Picture the surface our minibinder covers on its target, a transcriptional regulator from Pseudomonas. One part is helical and rich in acidic side chains. A loop leads from there to a more hydrophobic patch, formed by another helix and the end of the chain. All structures and outcomes here are computed predictions, unverified by experiment.

Here is the target: MIDSGADQNPGLFPRSLHRPENEDDYDALVLAIDELLDITGDDESHPLMSLVDIIGDWIEEWDHTHHPMAQASGEEVLGYMMREHGLTQSDLPGVGTQSVVSEILNGKRKLNLRQIRWLAERFNVPIDVFT

And here is our starting binder: MTVLERIAERVVSAIRGGERVSPEEIRLAFFFARRHGVPVDPRSYRSSPRGVVRISRRTFRILEKLVEVVRRSR

Predicted structure:
């Protein structure tokens, strides 16, 4: 996006600096922020970081509206933690039987507060990890 | 060492390598950051249809630096 060693002018911004109005605008901003981050590297005080922040905010706004993703639920986190620790559905007595655990992992049943507290203790993580 | 630290290290490595990261992993990496005083909401992430987890690049750099600092202090 930014030309190496020569950019300064109309190339300072992709045609004009504005919130994306279509997917082409969005795609251009994604490429621009990737190039800016290559230039700034690890320098949090780089003069271009304010531009990085602006473009990043616009990309996130677009993604929220046009490319939504469900946030991980406590039940999905449970599945991940079971895989991480090599646990089977029968290895969680504080949650319930294998059948109960299976229903939770498949979205048929929600974790309740008692189960969440047990899980937080079992995995040594904050309670909010599972809420 | 801790489960959140291990997950955060894997998340940083995966993103640096261009690999996909699950929503669960990102949420857990953000809890690691909060435990270490970084004011990030563990639910503030997106993924795009292009298959890349969308957190701000600034947030990723902070997470990357935190993982490095914690690893060196072990």
């Amino acid at each position: 996006m930014i030309d190496s060693g020569a950019d300064q002018n109309p190339g300072l911004f992709p045609r004009s600096l504005h919130r994306p109005e279509n997917e082409d605008d969005y795609d251009a901003l994604v490429l621009a922020i990737d190039e800016l981050l290559d230039i700034t590297g690890d320098d949090e005080s780089h003069p271009l970081m304010s531009l990085v922040d602006i473009i990043g905010d616009w990309i996130e706004e677009w993604d929220h509206t046009h490319h939504p993703m469900a946030q991980a639920s406590g039940e999905e986190v449970l599945g991940y933690m079971m895989r991480e620790h090599g646990l089977t559905q029968s290895d969680l007595p504080g949650v319930g039987t294998q059948s109960v655990v299976s229903e939770i992992l498949n979205g048929k049943r929600k974790l309740n507060l008692r189960q969440i507290r047990w899980l937080a203790e079992r995995f040594n993580v904050p309670i909010d990890v599972f809420t | 060492m801790t489960v959140l630290e291990r997950i955060a290290e894997r998340v940083v490595s995966a993103i640096r390598g261009g690999e996909r990261v699950s929503p669960e992993e990102i949420r857990l990496a953000f809890f690691f950051a909060r435990r270490h005083g970084v004011p990030v909401d563990p639910r503030s992430y997106r993924s795009s249809p292009r298959g890349v987890v969308r957190i701000s690049r600034r947030t990723f750099r902070i997470l990357e630096k935190l993982v490095e600092v914690v690893r060196r202090s072990r």

The binder's first two helices sit around target Y80, M81 and V129, while its long loop and third helix face the acidic side. Each trial modifies the best design so far, which we call the reference.

## Trial 1: L4M, P23L

We begin with L4M and P23L, which together underperform in silico. In the reference, binder L4 rests on target V125, and binder P23 on target A72. The variant cannot be placed reliably, so the cause stays open.

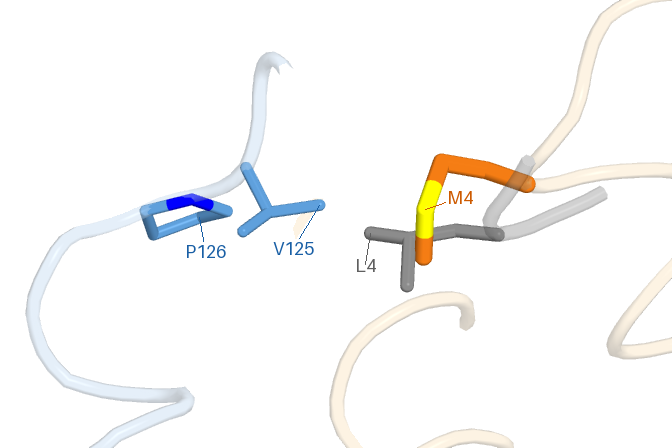
L4M overlaid on the reference pose near target V125 and P126, with the old side chain gray, the new orange and target residues blue. Here and below, any dashes link polar atoms that lie close in one sampled model; the text follows the consensus of the predictions, so the two can differ.

## Trial 2: I55A

The lone substitution I55A is predicted to be damaging. The binding pose becomes uncertain, although this loop isoleucine has no stable target contact to lose. Perhaps its bulk supports the binder's own fold.

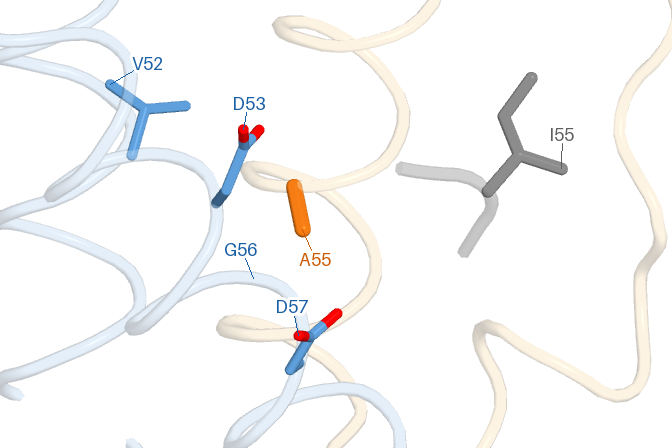
I55A overlaid on the reference pose near target V52, D53, G56 and D57.

## Trial 3: V3N, R10L, R46V

Combining V3N, R10L and R46V underperforms in silico. Originally, binder V3 touches target M81, R10 bonds to target Y80 and E84, and R46 lies against target D63. No dependable pose remains, possibly because two positive charges vanish beside acidic partners.

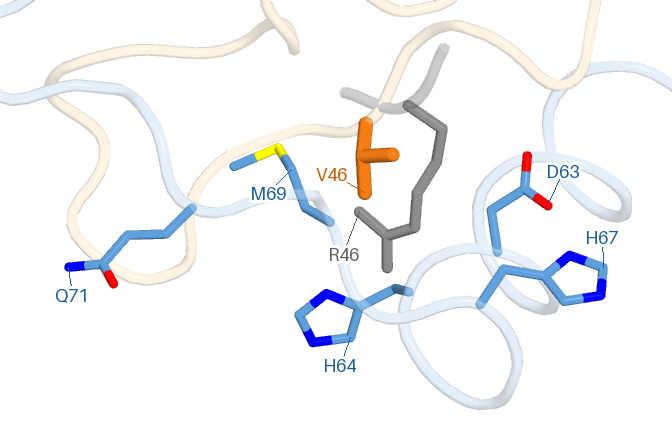
R46V beside target D63, H64 and H67.

## Trial 4: R10E, R57Y

R10E with R57Y is predicted to be damaging, leaving the binder's placement unresolved. Binder R10 normally forms a salt bridge with target E84, and R57 leans on target L37. A glutamate at position 10 could turn attraction into repulsion, though either substitution may be responsible.

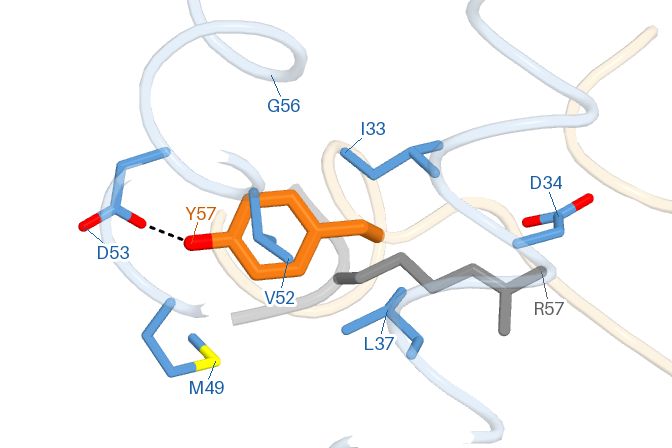
R57Y near target I33, D34 and L37.

## Trial 5: R6E, E25K, R58M

Next come R6E, E25K and R58M, and the trio underperforms in silico. Binder R6 and R58 pair with target E84 and D53 in the reference, while E25 touches target Y80. Giving up both salt bridges may be why no convincing complex emerges.

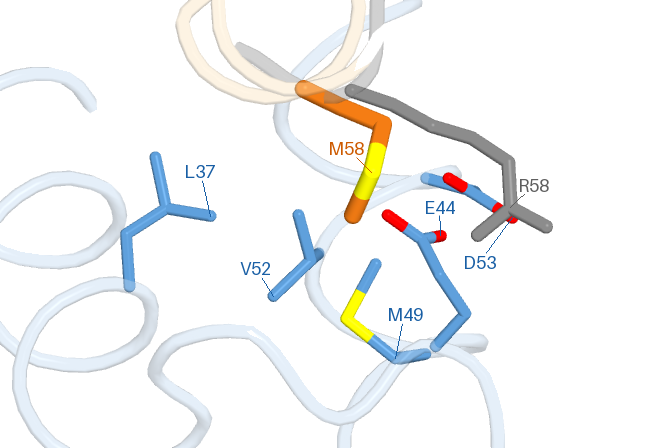
R58M overlaid on the reference pose near target M49, V52 and D53.

## Trial 6: E25L, R54E

Pairing E25L with R54E is predicted to be damaging, and the pose is again doubtful. Binder E25 originally meets target Y80, whereas R54 has no regular partner. Plausibly, a negative charge in the loop suits the acidic surface poorly.

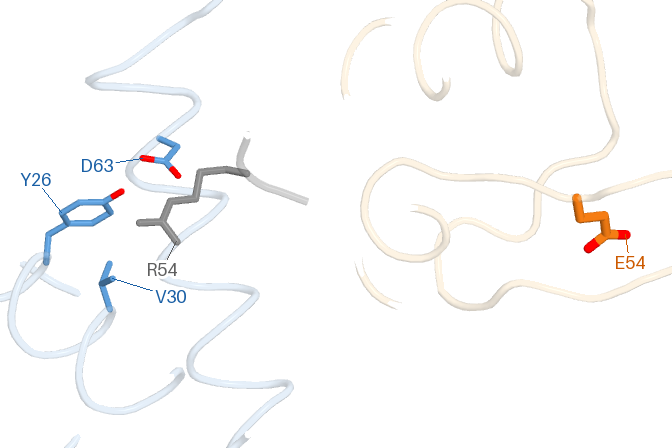
R54E overlaid on the reference pose near target Y26, V30 and D63.

## Trial 7: R27K

R27K, in the second helix, outperforms the reference in silico by a wide margin. The arginine hydrogen-bonds to the target backbone at A72, D128, V129 and T131. Lysine keeps these bonds except the one to D128, and nestles against target A72, V77 and V129. Its slimmer tip probably fits this partly hydrophobic site better. Although binder R43 loses hydrogen bonds to target Q71 and T131, we carry K27 forward.

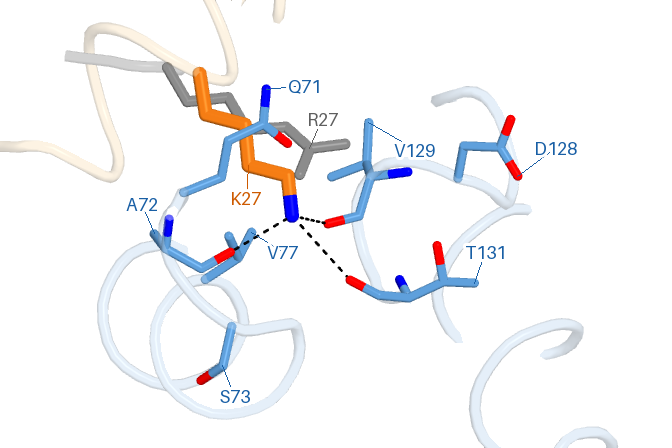
R27K among target A72, V77, D128, V129 and T131.

## Trial 8: I7M, L28F

I7M plus L28F is predicted to be severely damaging. Binder I7 touches target Y80, and L28 sits among target Y80, M81 and V129. The variant finds no reliable pose, suggesting that longer or bulkier side chains crowd this patch.

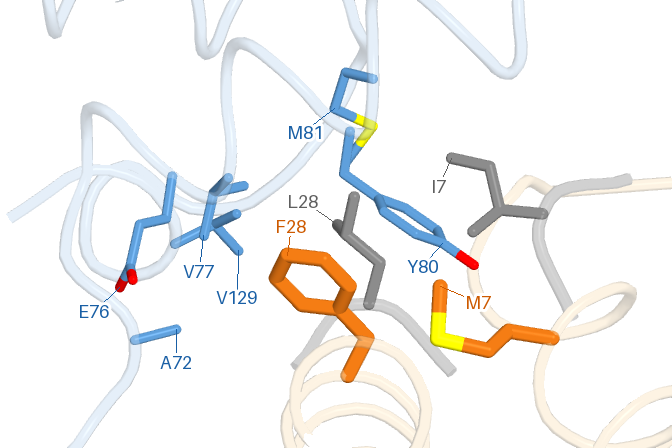
L28F and I7M around target V77, Y80, M81 and V129.

## Trial 9: E24A, S56H, I62K

Together, E24A, S56H and I62K are predicted to be highly advantageous. Binder E24 sits near target E76, like charge against like; alanine removes that charge while still touching target V77 and Y80. In the loop, where serine has no lasting contact, H56 meets target E60 and hydrogen-bonds to D63. Binder position 62 stays unengaged. Relieved repulsion and the new bond may both help, but we cannot separate them. All three substitutions enter the reference.

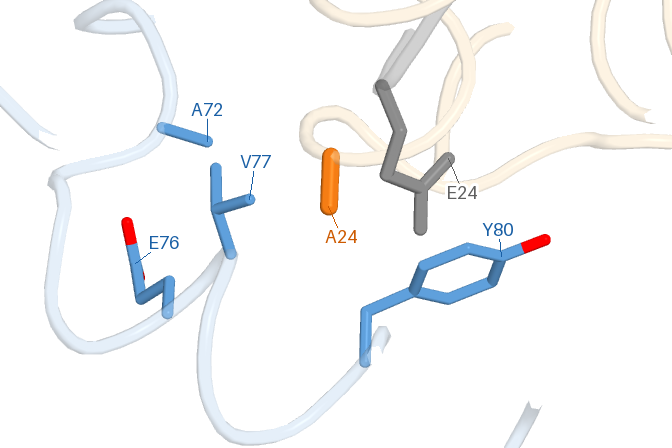
E24A beside target A72, E76, V77 and Y80.

## Trial 10: A24R, R43G

With A24R and R43G, the design underperforms badly in silico. Binder R24 loses alanine's contact with target V77 and approaches the positively charged target R83. Meanwhile, binder G43 only grazes target H64, where arginine had rested. Repulsion and a looser loop are both plausible causes.

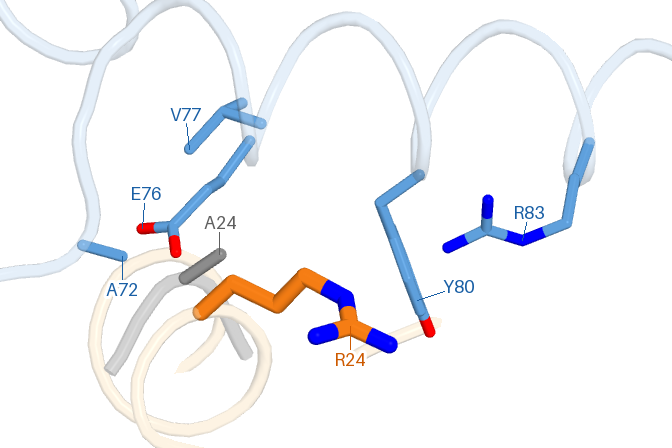
A24R near target V77, Y80 and R83.

## Trial 11: A24G, R46K, R61F

A24G, R46K and R61F are jointly predicted to be very damaging. In the reference, binder R46 forms salt bridges with target E23 and D63 and hydrogen bonds with Y26 and H67. Binder A24 contacts target V77 and Y80, and R61 target L37. The variant has no trustworthy placement: lysine may not sustain arginine's network, and glycine may weaken the second helix.

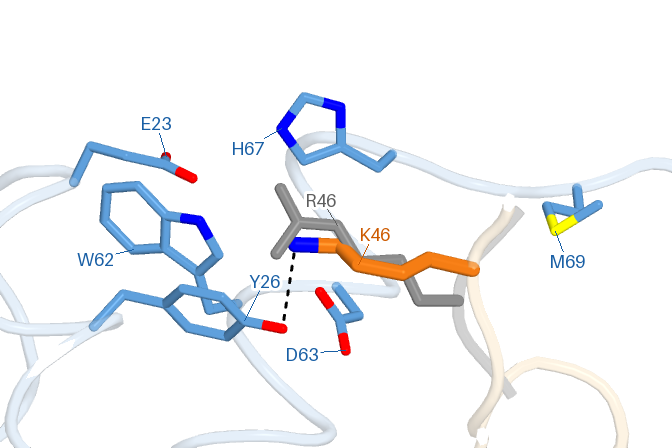
R46K among target E23, Y26, D63 and H67.

## Trial 12: I7V, P23E

Now take I7V with P23E, which outperforms the reference in silico. Binder V7 preserves the contact with target Y80, and binder E23 settles against target A72, which the proline now only brushes. That closer fit may contribute, though neither substitution is tested alone. We keep both.

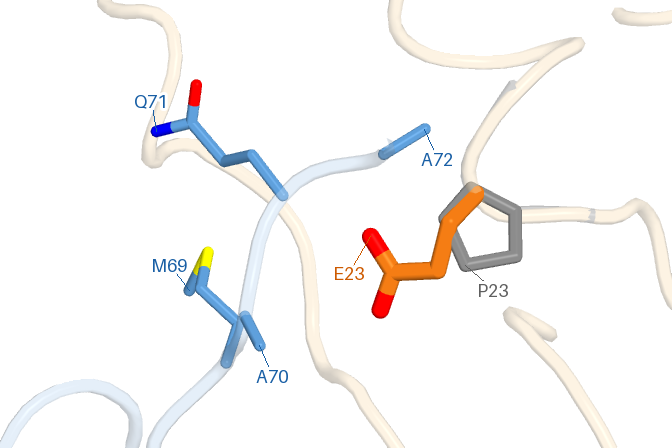
P23E beside target M69, A70, Q71 and A72.

## Trial 13: K65R

K65R is predicted to be tolerated, with essentially no change. On the third helix, arginine retains lysine's salt bridge to target D42 and adds one to E44. An extra contact need not improve a design, and the reference keeps K65.

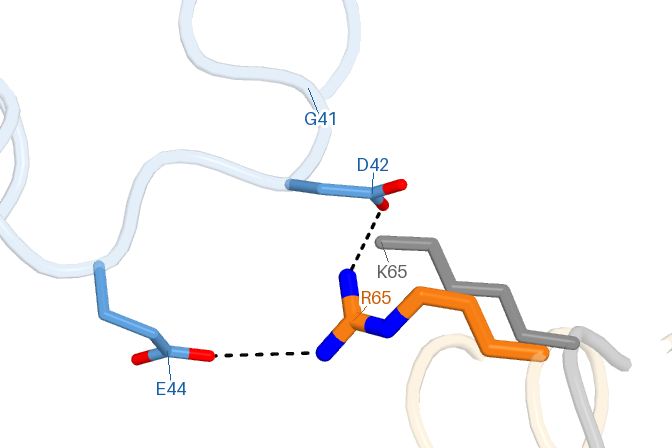
K65R near target G41, D42 and E44.

## Trial 14: S22T, F31A, Y45A

The set S22T, F31A and Y45A underperforms in silico. Binder F31 spreads across target P126, D128 and V129, whereas alanine scarcely reaches V129. Binder position 45 still touches target M69, and position 22 loses only a glancing contact with target Y80. The missing phenylalanine ring is therefore a likely, but unproven, cause.

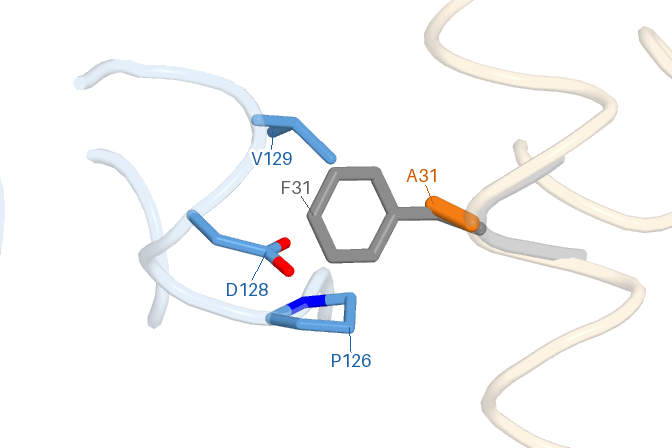
F31A facing target P126, D128 and V129.

## Trial 15: V53P

On its own, V53P is predicted to be damaging. Proline gains a contact with target M69 that valine lacks, but binder R46 loses its salt bridge to target E23, and binder R54 and E25 lose hydrogen bonds to target Y26 and Y80. Proline's constrained backbone may reshape the loop.

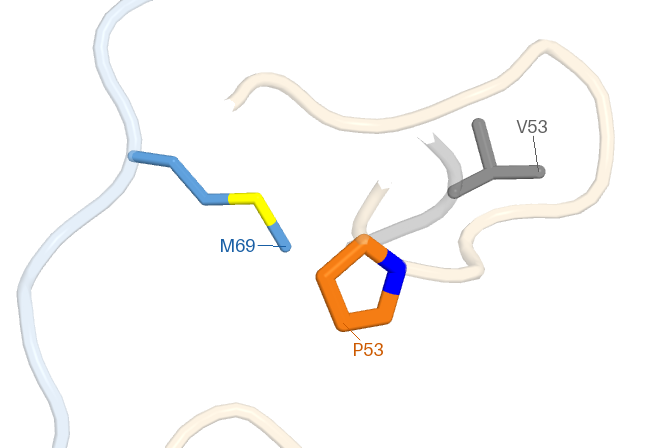
V53P beside target M69.

## Trial 16: S22T, D41N

S22T with D41N underperforms sharply in silico. Binder position 22 still skims target Y80. Unlike the unengaged aspartate, binder N41 hydrogen-bonds to target Y26 and D63. However, binder V3, A24 and F31 lose contact with target H85, V77 and P126, respectively, so the new bonds may come at the expense of packing elsewhere.

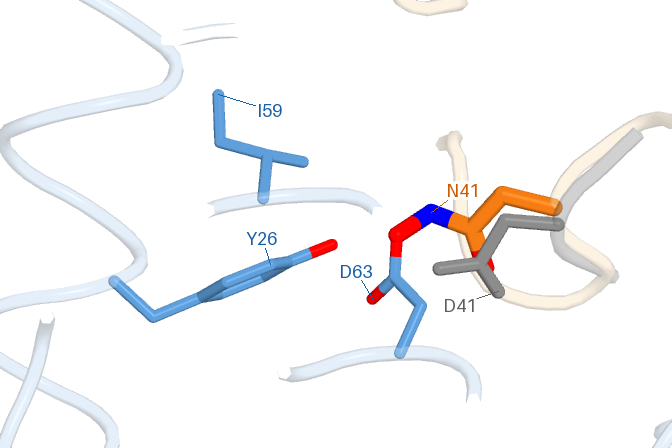
D41N near target Y26, I59 and D63, with the old binder overlaid on the new pose.

## What this target wants

Our best design carries I7V, P23E, E24A, R27K, S56H and I62K, and far outperforms the start in silico.

Its sequence is: MTVLERVAERVVSAIRGGERVSEAEIKLAFFFARRHGVPVDPRSYRSSPRGVVRIHRRTFRKLEKLVEVVRRSR

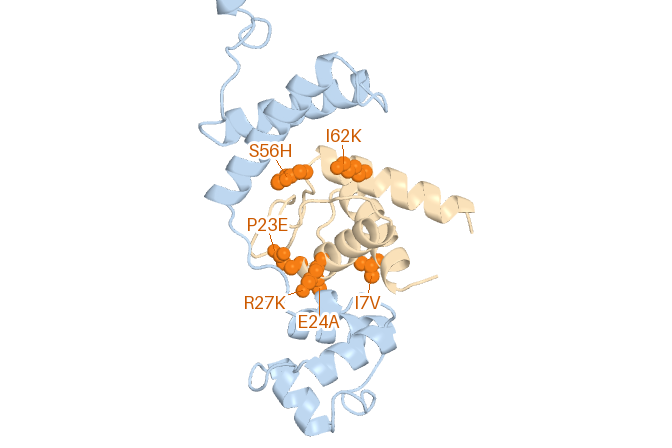
The final complex, with the target pale blue, the binder pale orange and side chains changed from the start as orange spheres.

At the hydrophobic patch, the predictions favor lysine at binder position 27, bonding to the target backbone; this is the one gain traced to a single substitution. Around it, combined trials point to valine at 7, alanine at 24, leucine at 28 and an aromatic ring at 31.

Opposite the target's acidic residues, the predictions favor positive charges and hydrogen-bond donors: binder R6 and R10 for target E84, R46 and H56 for target D63, and R57, R58, R61 and K65 along the third helix.

They appear to disfavor charge or glycine at binder position 24, extra bulk at 7 and 28, acids in place of interface arginines, and loop changes such as V53P and I55A. A new contact is worth having only if the interface as a whole benefits.